A Worked Example: Fitting an Antibody to a Greasy, Positively Charged Site on Rpb6

Some binding sites ask for two things at once. The one studied here, on the fungal RNA polymerase subunit Rpb6, sets prolines, leucines and isoleucines beside arginines and lysines. A binder must cover the greasy surface, which water would rather leave, and also answer the positive charges without placing its own positive charges against them. The binder is an antibody Fv, a heavy and a light chain, and most of its contacts come from the light chain. Every structure and every binding effect described here is computed, not measured in a laboratory. Residues are numbered sequentially along each chain, not by an antibody scheme.

Target, Rpb6: MGAGREKFDKPNEVRVTTPYLTKYERARILGTRALQISMNAPILVPLEGETDPLEIAIKELSQRKIPLIIRRYLPDGSFEDWSVSELKTD
Starting binder, heavy then light chain: VH: QVQLEQSGAEVKKPGSSVKVSCKASGPSDPPYSLSWVRQAPGQGLEWMGRIDPEDGETNYAQKFQGRVTFTADKSTATSYMELRSLKSEDTAVYYCARFPKKYSSSDKRVWGLGTTVTVSS VL: DIVMTQSPLSLPVIPGEPASISCRSSQSVGDPLIKLELDWYLQKPGQSPQLLIYLASSRASGVPDRFSGSGSGTDFTLTISRVEAEDVGVYYCLQLLGQIGWTFGGGTKLEIK

Predicted complex (target, then binder):
Amino acid sequence: MGAGREKFDKPNEVRVTTPYLTKYERARILGTRALQISMNAPILVPLEGETDPLEIAIKELSQRKIPLIIRRYLPDGSFEDWSVSELKTD
Amino acid sequence: QVQLEQSGAEVKKPGSSVKVSCKASGPSDPPYSLSWVRQAPGQGLEWMGRIDPEDGETNYAQKFQGRVTFTADKSTATSYMELRSLKSEDTAVYYCARFPKKYSSSDKRVWGLGTTVTVSS
Amino acid sequence: DIVMTQSPLSLPVIPGEPASISCRSSQSVGDPLIKLELDWYLQKPGQSPQLLIYLASSRASGVPDRFSGSGSGTDFTLTISRVEAEDVGVYYCLQLLGQIGWTFGGGTKLEIK
């Protein structure tokens, strides 16, 4: 986890980190999205009986519908922004 | 650079329809979607919905669901917004806006100049 | 539904003095590495909206450095360090919900006293 530096105002345009959502990132994203859903955020996928916010968030992730951005810091303090929907989830 | 040219002002009667065009010129990279936003006199901005011009996929704001239709013609790079069953409350400036699909990869946002639609008897 | 609460509604400012505009999203984000898609726009009189800030804090190309954005979670602020006459207009925050929705704040009219 790099230290924030004042000179990095914009995310790197050329991204070099993995195109995959890591297990740690997945846990953070699902936790955040489940909380939003539990607080009445719009649900972004059709439901087939799901009522648990975490189950709904997992379904949203599988359909690439989660409208969140993950920031990844590099050792030099620069960062990349990745839309969750563009990340591979294997 | 990308420019959006919108059709001219319209005066319409209540109960009729209006179709506003938005023609894009310039590069289509990165991939984008096209939103429609309106602004009634003295009011704030109101999102109406969006269309993906490549595959025709649409999302409409609930307020306009059933009354508005977005279409796109790739061969002319022109998109259309049709609002039906017009009421005086639909008097507004209607904007098209081109936004990159990948939010984090670009700060490029392009707005049309607006099309004034006046609904009066 | 996402609600964006913007304040103040009207902001009279003396030229050369700072101004601050706030936006609150009803949608919760508590993780510092997770960002909302949040923009700030200026609509000058008679013009289309123009982008000032994206991703809450990133200044758009050509925007003067007197404009800055900050905030996280649910609370976001646009700051103008020294207001100039050309800054007059209505400021809007916008939260994008990916490809399925946009929510604008109610707007803040910045005026010269």

At the start, light D31 forms a salt bridge with target R28, light L33 and I34 cover nearby side chains, and light K35 pairs backbone to backbone with target I69. In each round, replacements are made on the incumbent, the best design so far.

The first round tries heavy K102N + light Q27W. Heavy K102 forms a salt bridge with target E86, and light Q27 hydrogen-bonds to target Q36. The variant's predicted grip on the target is far looser than before, so the incumbent stays. Heavy N102 only grazes R15 and E86, while light W27 leaves Q36 for A41. The likely cost is the loss of two polar partnerships, though the pair cannot be separated.

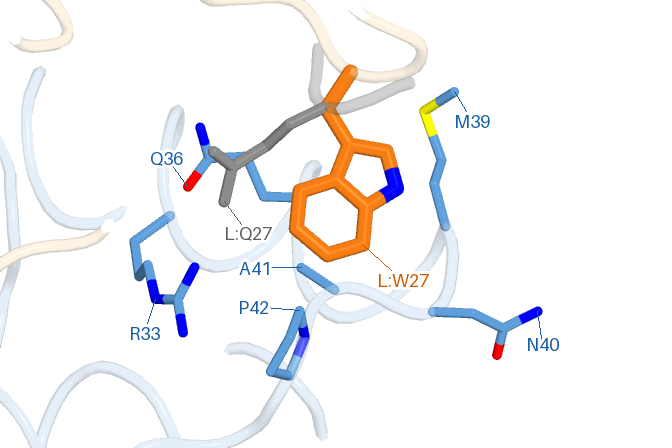
Light Q27W beside target Q36, A41 and P42, with the old side chain in gray, the new one in orange and the target's residues in blue. Each close-up shows one of several predicted models, with close polar atoms joined by dashes; the description keeps to bonds found in a majority of the models.

The second round takes light L97E + light G101R. Light L97 lies against target L44 and P67; light G101, lacking a side chain, has no steady contact. Variant light L97E + light G101R, scored against the target: a predicted gain in affinity. It becomes the incumbent. E97 keeps both of its neighbors, and R101 now rests on P42. That added contact may explain the gain, but L97E could contribute too.

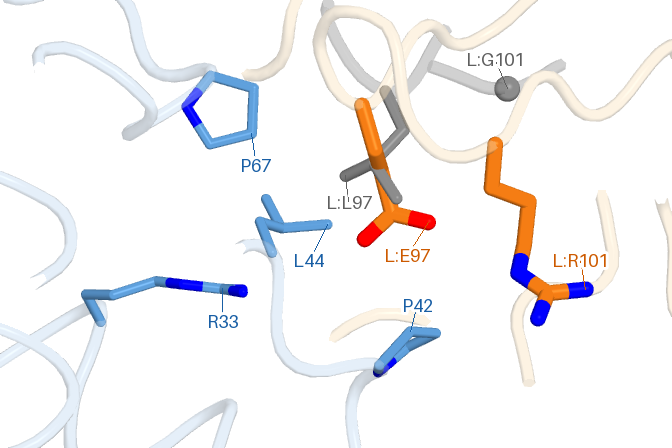
Light L97E and G101R beside target P42, L44 and P67.

Next comes heavy Y103S + light K35I + light E37K. In the incumbent, heavy Y103 has no steady contact. Light K35 pairs with the backbone of target I69 but holds its positive charge near R71, and light E37 touches P67. As for this triple replacement, the binder is predicted to end up binding better, and it is carried forward. I35 keeps the backbone pairing and the contacts with I69 and R71, without the like charge. K37 covers P67, L68 and I69 and hydrogen-bonds to S83. Heavy S103 makes only slight contact. Relief of repulsion at R71 is a plausible contributor, but the three effects are not isolated.

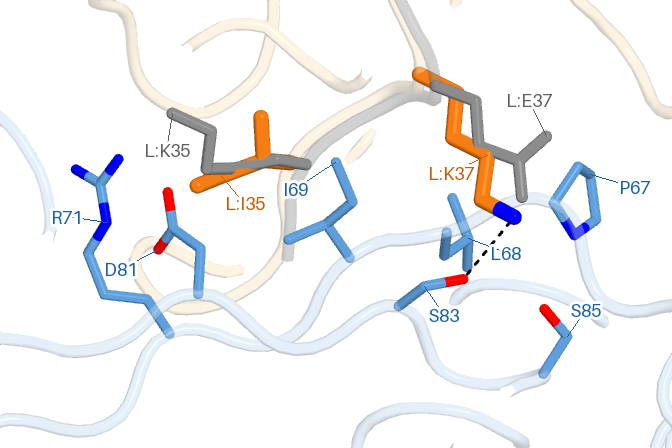
Light K35I and E37K beside target P67, I69, R71 and S83.

The following round tests heavy K102R + light I35K + light R101L. Heavy K102 now lacks a steady contact, light I35 lies on target I69 and R71, and light R101 touches P42. Record for this variant. Predicted outcome: a large loss of affinity. The incumbent stays. K35 retains its backbone pairing but again sets a positive charge near R71, while heavy R102 sits near R15. L101 still reaches P42. The binder also shifts, and light K37 loses P67 and L68. Renewed repulsion is a likely part of the cost.

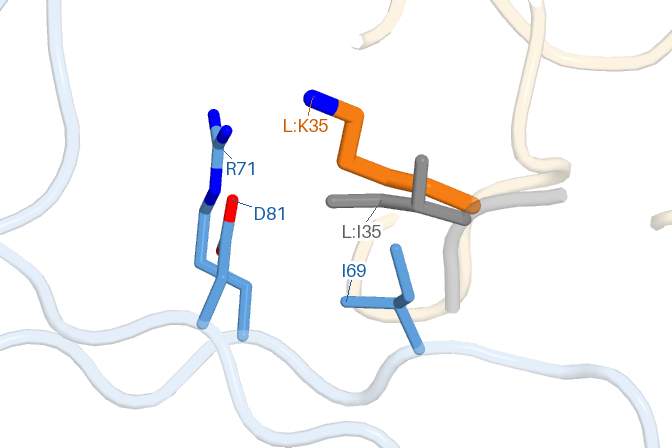
Light I35K beside target I69, R71 and D81.

Heavy S103Y + light K37L + light G98N follows. Heavy S103 grazes target S83 and S85; light K37 covers P67, L68 and I69 and hydrogen-bonds to S83; light G98 is only marginally in contact with L44 and P67. Applied to the incumbent, the set is predicted to disfavor binding strongly, and it is dropped. L37 keeps only I69, N98 rests on P67, and heavy Y103 grazes I69. The binder shifts, gaining a salt bridge from light R59 to D9 but losing contacts elsewhere. Leucine cannot replace lysine's hydrogen bond to S83, which may be part of the loss.

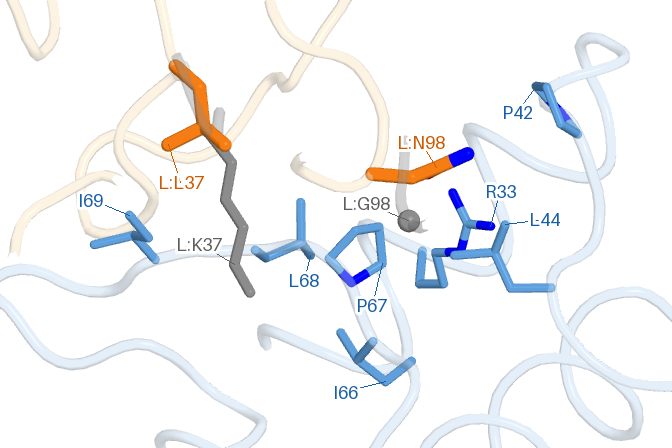
Light K37L and G98N beside target L44, P67, L68 and I69.

The next pair is light D31W + light I34T. Light D31 forms the salt bridge with target R28, and light I34 lies against R28, I29, T32 and L68. The replacements leave the binder a much weaker one by prediction, so the incumbent remains. The modelled pose is too uncertain for new contacts to be read. Tryptophan has no negative charge to offer R28, and threonine is smaller and less greasy than isoleucine; either change could hurt.

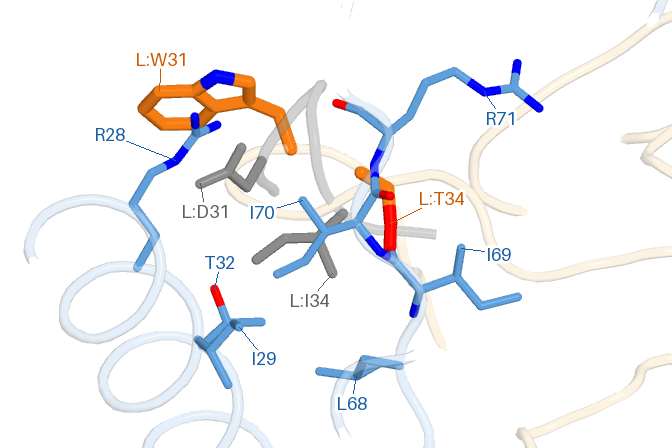
Light I34T and D31W beside target R28, I29, T32 and L68.

Light S28P + light D31E + light L55F comes next. Light S28 lies at the edge of target L35, Q36 and M39, D31 pairs with R28, and L55 touches I69. The variant's predicted grip is far looser than before, and it is not kept. Again the model gives no dependable pose. Glutamate retains the negative charge of aspartate, so loss of charge cannot be the explanation here, and the contacts do not show which replacement is responsible.

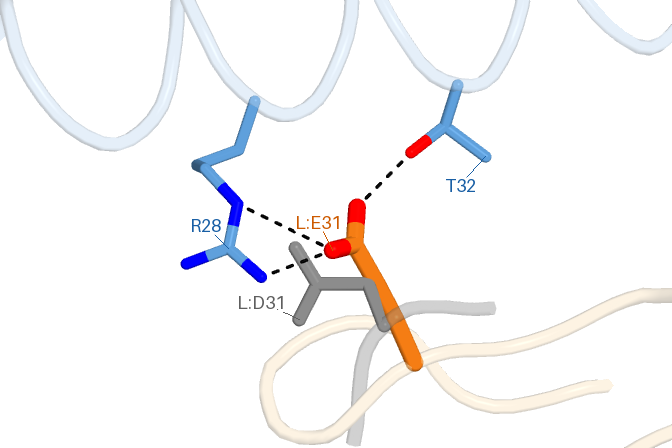
Light D31E beside target R28 and T32.

A more greasy set is light K37W + light E97F + light G98I. Light K37 covers target P67, L68 and I69 and hydrogen-bonds to S83, E97 touches P42, and G98 grazes L44 and P67. This variant, scored against the target: a large predicted loss in affinity. The incumbent stays. W37 keeps only I69; F97 moves to Q36 and A41, and I98 to Q36, A41 and P42. The whole binder shifts, and light I34 loses R28. The added greasy contacts apparently do not repay what is lost, including the hydrogen bond to S83.

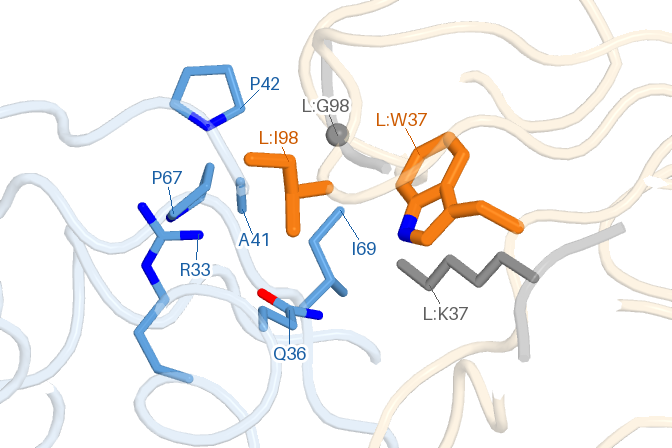
Light K37W and G98I beside target Q36, A41, P42 and I69, with the old binder laid onto the new pose.

Now light I35K + light K37P + light R101L is tried. Light I35 lies on target I69 and R71, K37 bonds to S83 and covers its greasy neighbors, and R101 touches P42. As for this set, the binder is predicted to end up binding much worse, and it is set aside. K35 keeps its backbone pairing but crowds R71 with like charge; P37 retains only I69; L101 still touches P42. A new salt bridge from heavy E57 to K65 does not rescue the shifted pose. Proline's side chain cannot make lysine's hydrogen bond, one probable cost among several.

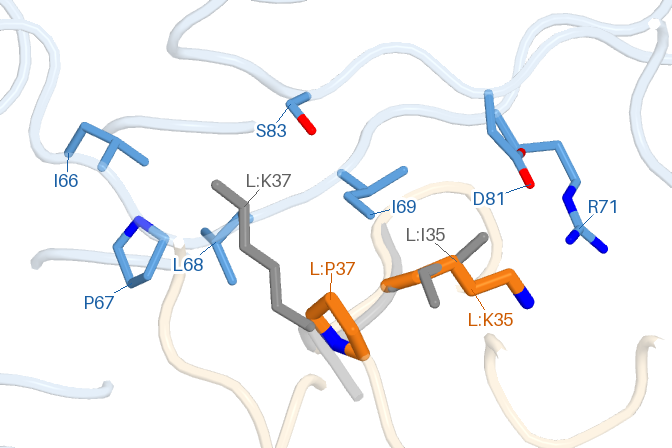
Light K37P and I35K beside target P67, I69, R71 and S83.

Light G98K + light R101S is the next pair. Light G98 grazes target L44 and P67, and R101 rests on P42. Record for the pair. Predicted outcome: a large loss of affinity. The incumbent is unchanged. K98 lies loosely near R64, K65 and S85, while S101 still touches P42. Light E97 and I100 both lose P42. Lysine near two positive residues is a poor match in charge, which may contribute.

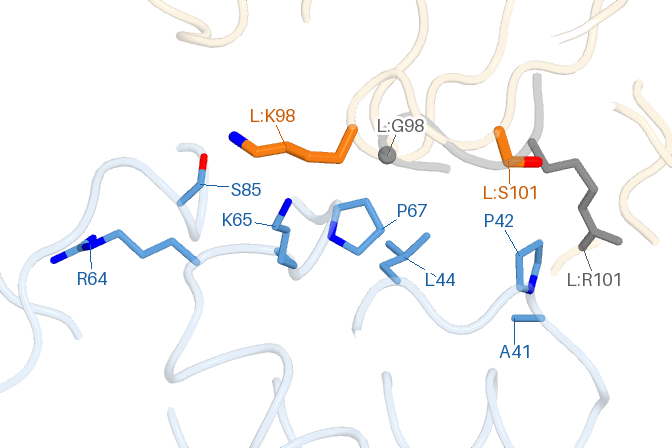
Light G98K and R101S beside target P42, R64, K65 and S85.

Light L33V + light L36I makes two small changes among greasy residues. Light L33 covers target R28 and Y73 and pairs backbone to backbone with R71; L36 grazes Q36, L68 and I69. Applied to the incumbent, the pair is predicted to disfavor binding strongly and is not adopted. The model settles on no reliable pose. Both new residues remain greasy, so polarity does not explain the result, and the contacts cannot say more.

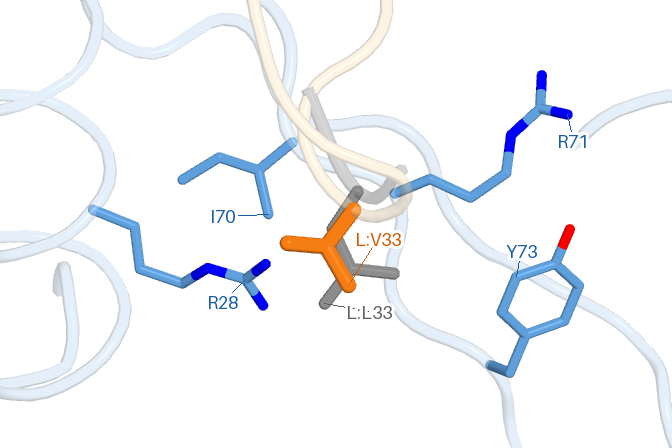
Light L33V beside target R28, I70, R71 and Y73.

The next round joins light V29Y + light L33M. Light V29 grazes target T32 and Q36, while L33 makes the contacts just described. The pair leaves the binder a much weaker one by prediction, and the incumbent stays. Y29 settles firmly on T32 and Q36. M33 keeps R28 and the backbone pairing with R71, but exchanges Y73 for I70. The pose shifts: light K37 loses P67 and L68, and I34 loses R28. The new contacts seem not to compensate for this lost coverage.

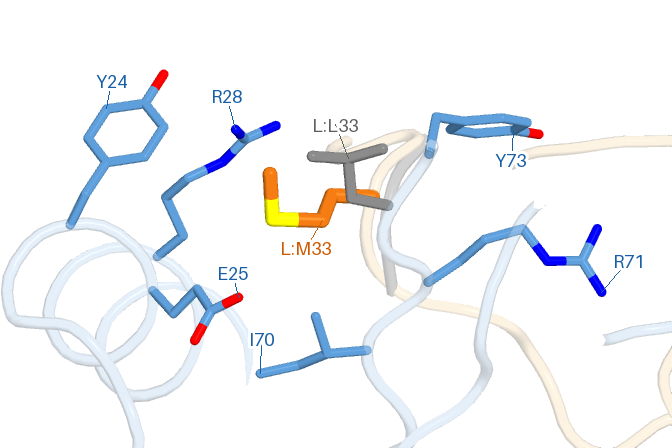
Light L33M beside target R28, I70, R71 and Y73.

Heavy L34F + heavy F99P + light I100N follows. Neither heavy residue has a steady target contact; light I100 lies against target P42 and L44. The variant's predicted grip on the target is tighter than before, and it becomes the incumbent. N100 gives up P42, keeps L44, and hydrogen-bonds through its side chain to the backbone of I43. Light K37 loses L68. The new hydrogen bond is a reasonable candidate for the gain, but the heavy replacements, still without contacts, might act indirectly.

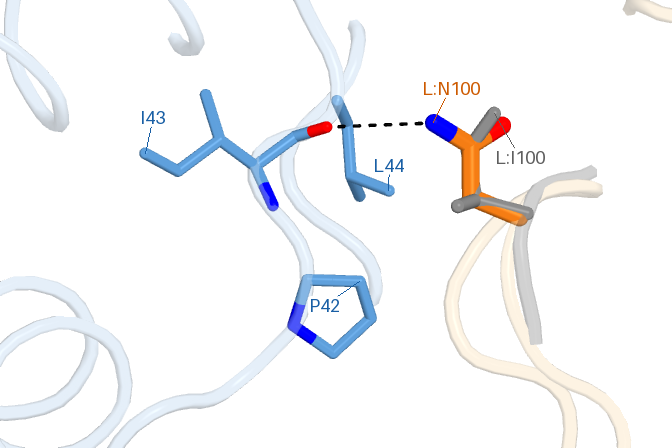
Light I100N beside target P42, I43 and L44.

Light I34P + light L96S + light N100R is tried on this new incumbent. Light I34 covers target R28, I29, T32 and L68, L96 grazes P67, and N100 bonds to I43. The variant, scored against the target: a large predicted loss in affinity. It is not carried forward. No pose can be trusted, so contacts do not settle the cause. Proline offers less greasy bulk than isoleucine, and that may matter at position 34.

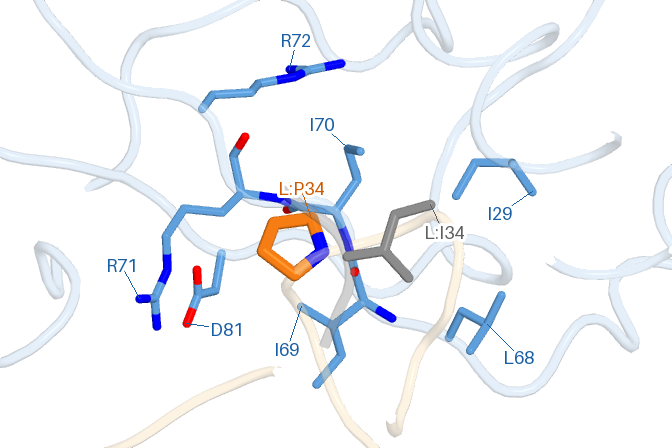
Light I34P beside target I29, L68, I69 and I70, with the variant laid onto the earlier design's pose.

Light L33G + light I34M + light N100D comes next. Light L33 covers target R28 and Y73, I34 fills its greasy neighborhood, and N100 bonds to I43. As for this set, the binder is predicted to end up binding much worse, and the incumbent stays. G33 keeps only the backbone pairing with R71. M34 exchanges L68 for I70, and D100 leaves I43 and L44 for a salt bridge with K65. Glycine has no side chain to cover R28 and Y73, a likely loss that the salt bridge does not offset.

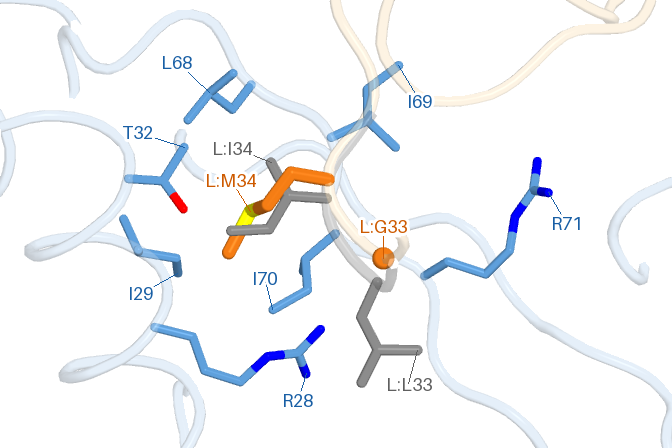
Light I34M and L33G beside target R28, I29, L68 and I70.

Light D31R + light P32S + light L55W is next. Light D31 pairs with target R28, P32 grazes the same residue, and L55 touches I69. Record for this set. Predicted outcome: a large loss of affinity. The incumbent is retained. The modelled pose is unreliable. Arginine reverses the charge that faced R28, so repulsion is a plausible cause, though the other two replacements may add to it.

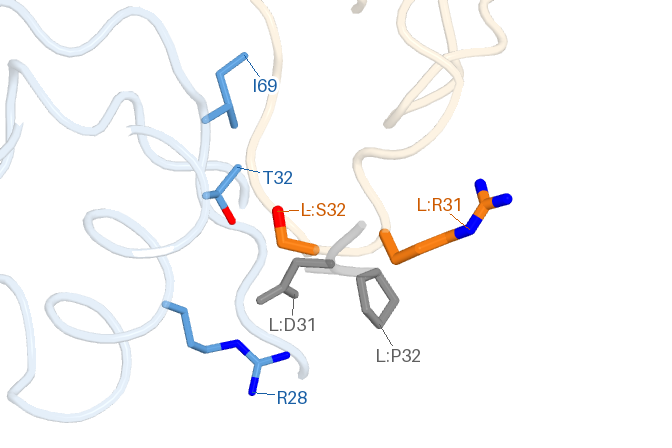
Light P32S and D31R beside target R28, T32 and I69, with the variant laid onto the earlier design's pose.

Light L36N + light E97Y is then tested. Light L36 grazes target Q36, L68 and I69, and E97 rests on P42. Applied to the incumbent, the pair is predicted to disfavor binding strongly, and it is rejected. Once more no pose is dependable. Asparagine is a polar choice beside L68 and I69, which may count against it, but the pair is not separated.

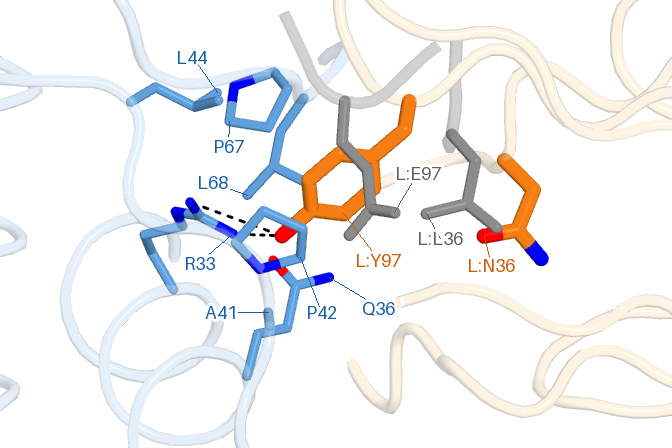
Light E97Y and L36N beside target Q36, P42, P67 and L68.

The best design overall is therefore the one carrying heavy L34F, F99P and Y103S with light K35I, E37K, L97E, I100N and G101R. It is predicted to bind far better than the starting design.

Final binder, heavy then light chain: VH: QVQLEQSGAEVKKPGSSVKVSCKASGPSDPPYSFSWVRQAPGQGLEWMGRIDPEDGETNYAQKFQGRVTFTADKSTATSYMELRSLKSEDTAVYYCARPPKKSSSSDKRVWGLGTTVTVSS VL: DIVMTQSPLSLPVIPGEPASISCRSSQSVGDPLIILKLDWYLQKPGQSPQLLIYLASSRASGVPDRFSGSGSGTDFTLTISRVEAEDVGVYYCLQLEGQNRWTFGGGTKLEIK

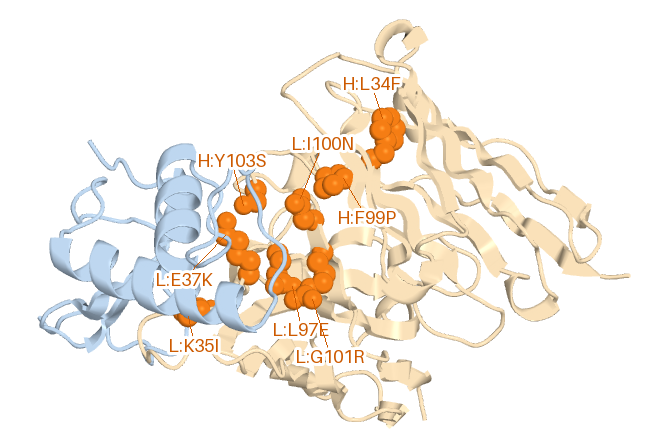
The whole final complex, with the target in pale blue, the binder in pale orange, and the side chains that differ from the start as orange spheres.

What does this target want from a binder? The predictions favor a light chain that carries nearly the whole interface. At position 31 they favor aspartate, facing R28; the failure of a set containing glutamate warns that charge alone may not suffice. Positions 33 and 34 favor leucine and isoleucine, covering R28, Y73 and the greasy residues nearby. Position 35 favors an uncharged, greasy side chain that keeps the backbone pairing with I69; both sets that returned lysine beside R71 did badly. Position 37 favors lysine, which combines greasy contact with a hydrogen bond to S83; leucine, tryptophan and proline all appeared in losing sets.

Near P42, I43 and L44, the predictions favor glutamate at 97, asparagine at 100 and arginine at 101. Leucine and serine at 101 still touched P42 in losing sets, so that contact alone is no guarantee. Glycine at 98 is best left alone: asparagine, isoleucine and lysine there all came with losses. The advice is to avoid positive charge near R71 or R28, and not to trade well-placed polar contacts for extra grease. Because replacements were made together, these remain preferences for whole combinations, not proven effects of single residues.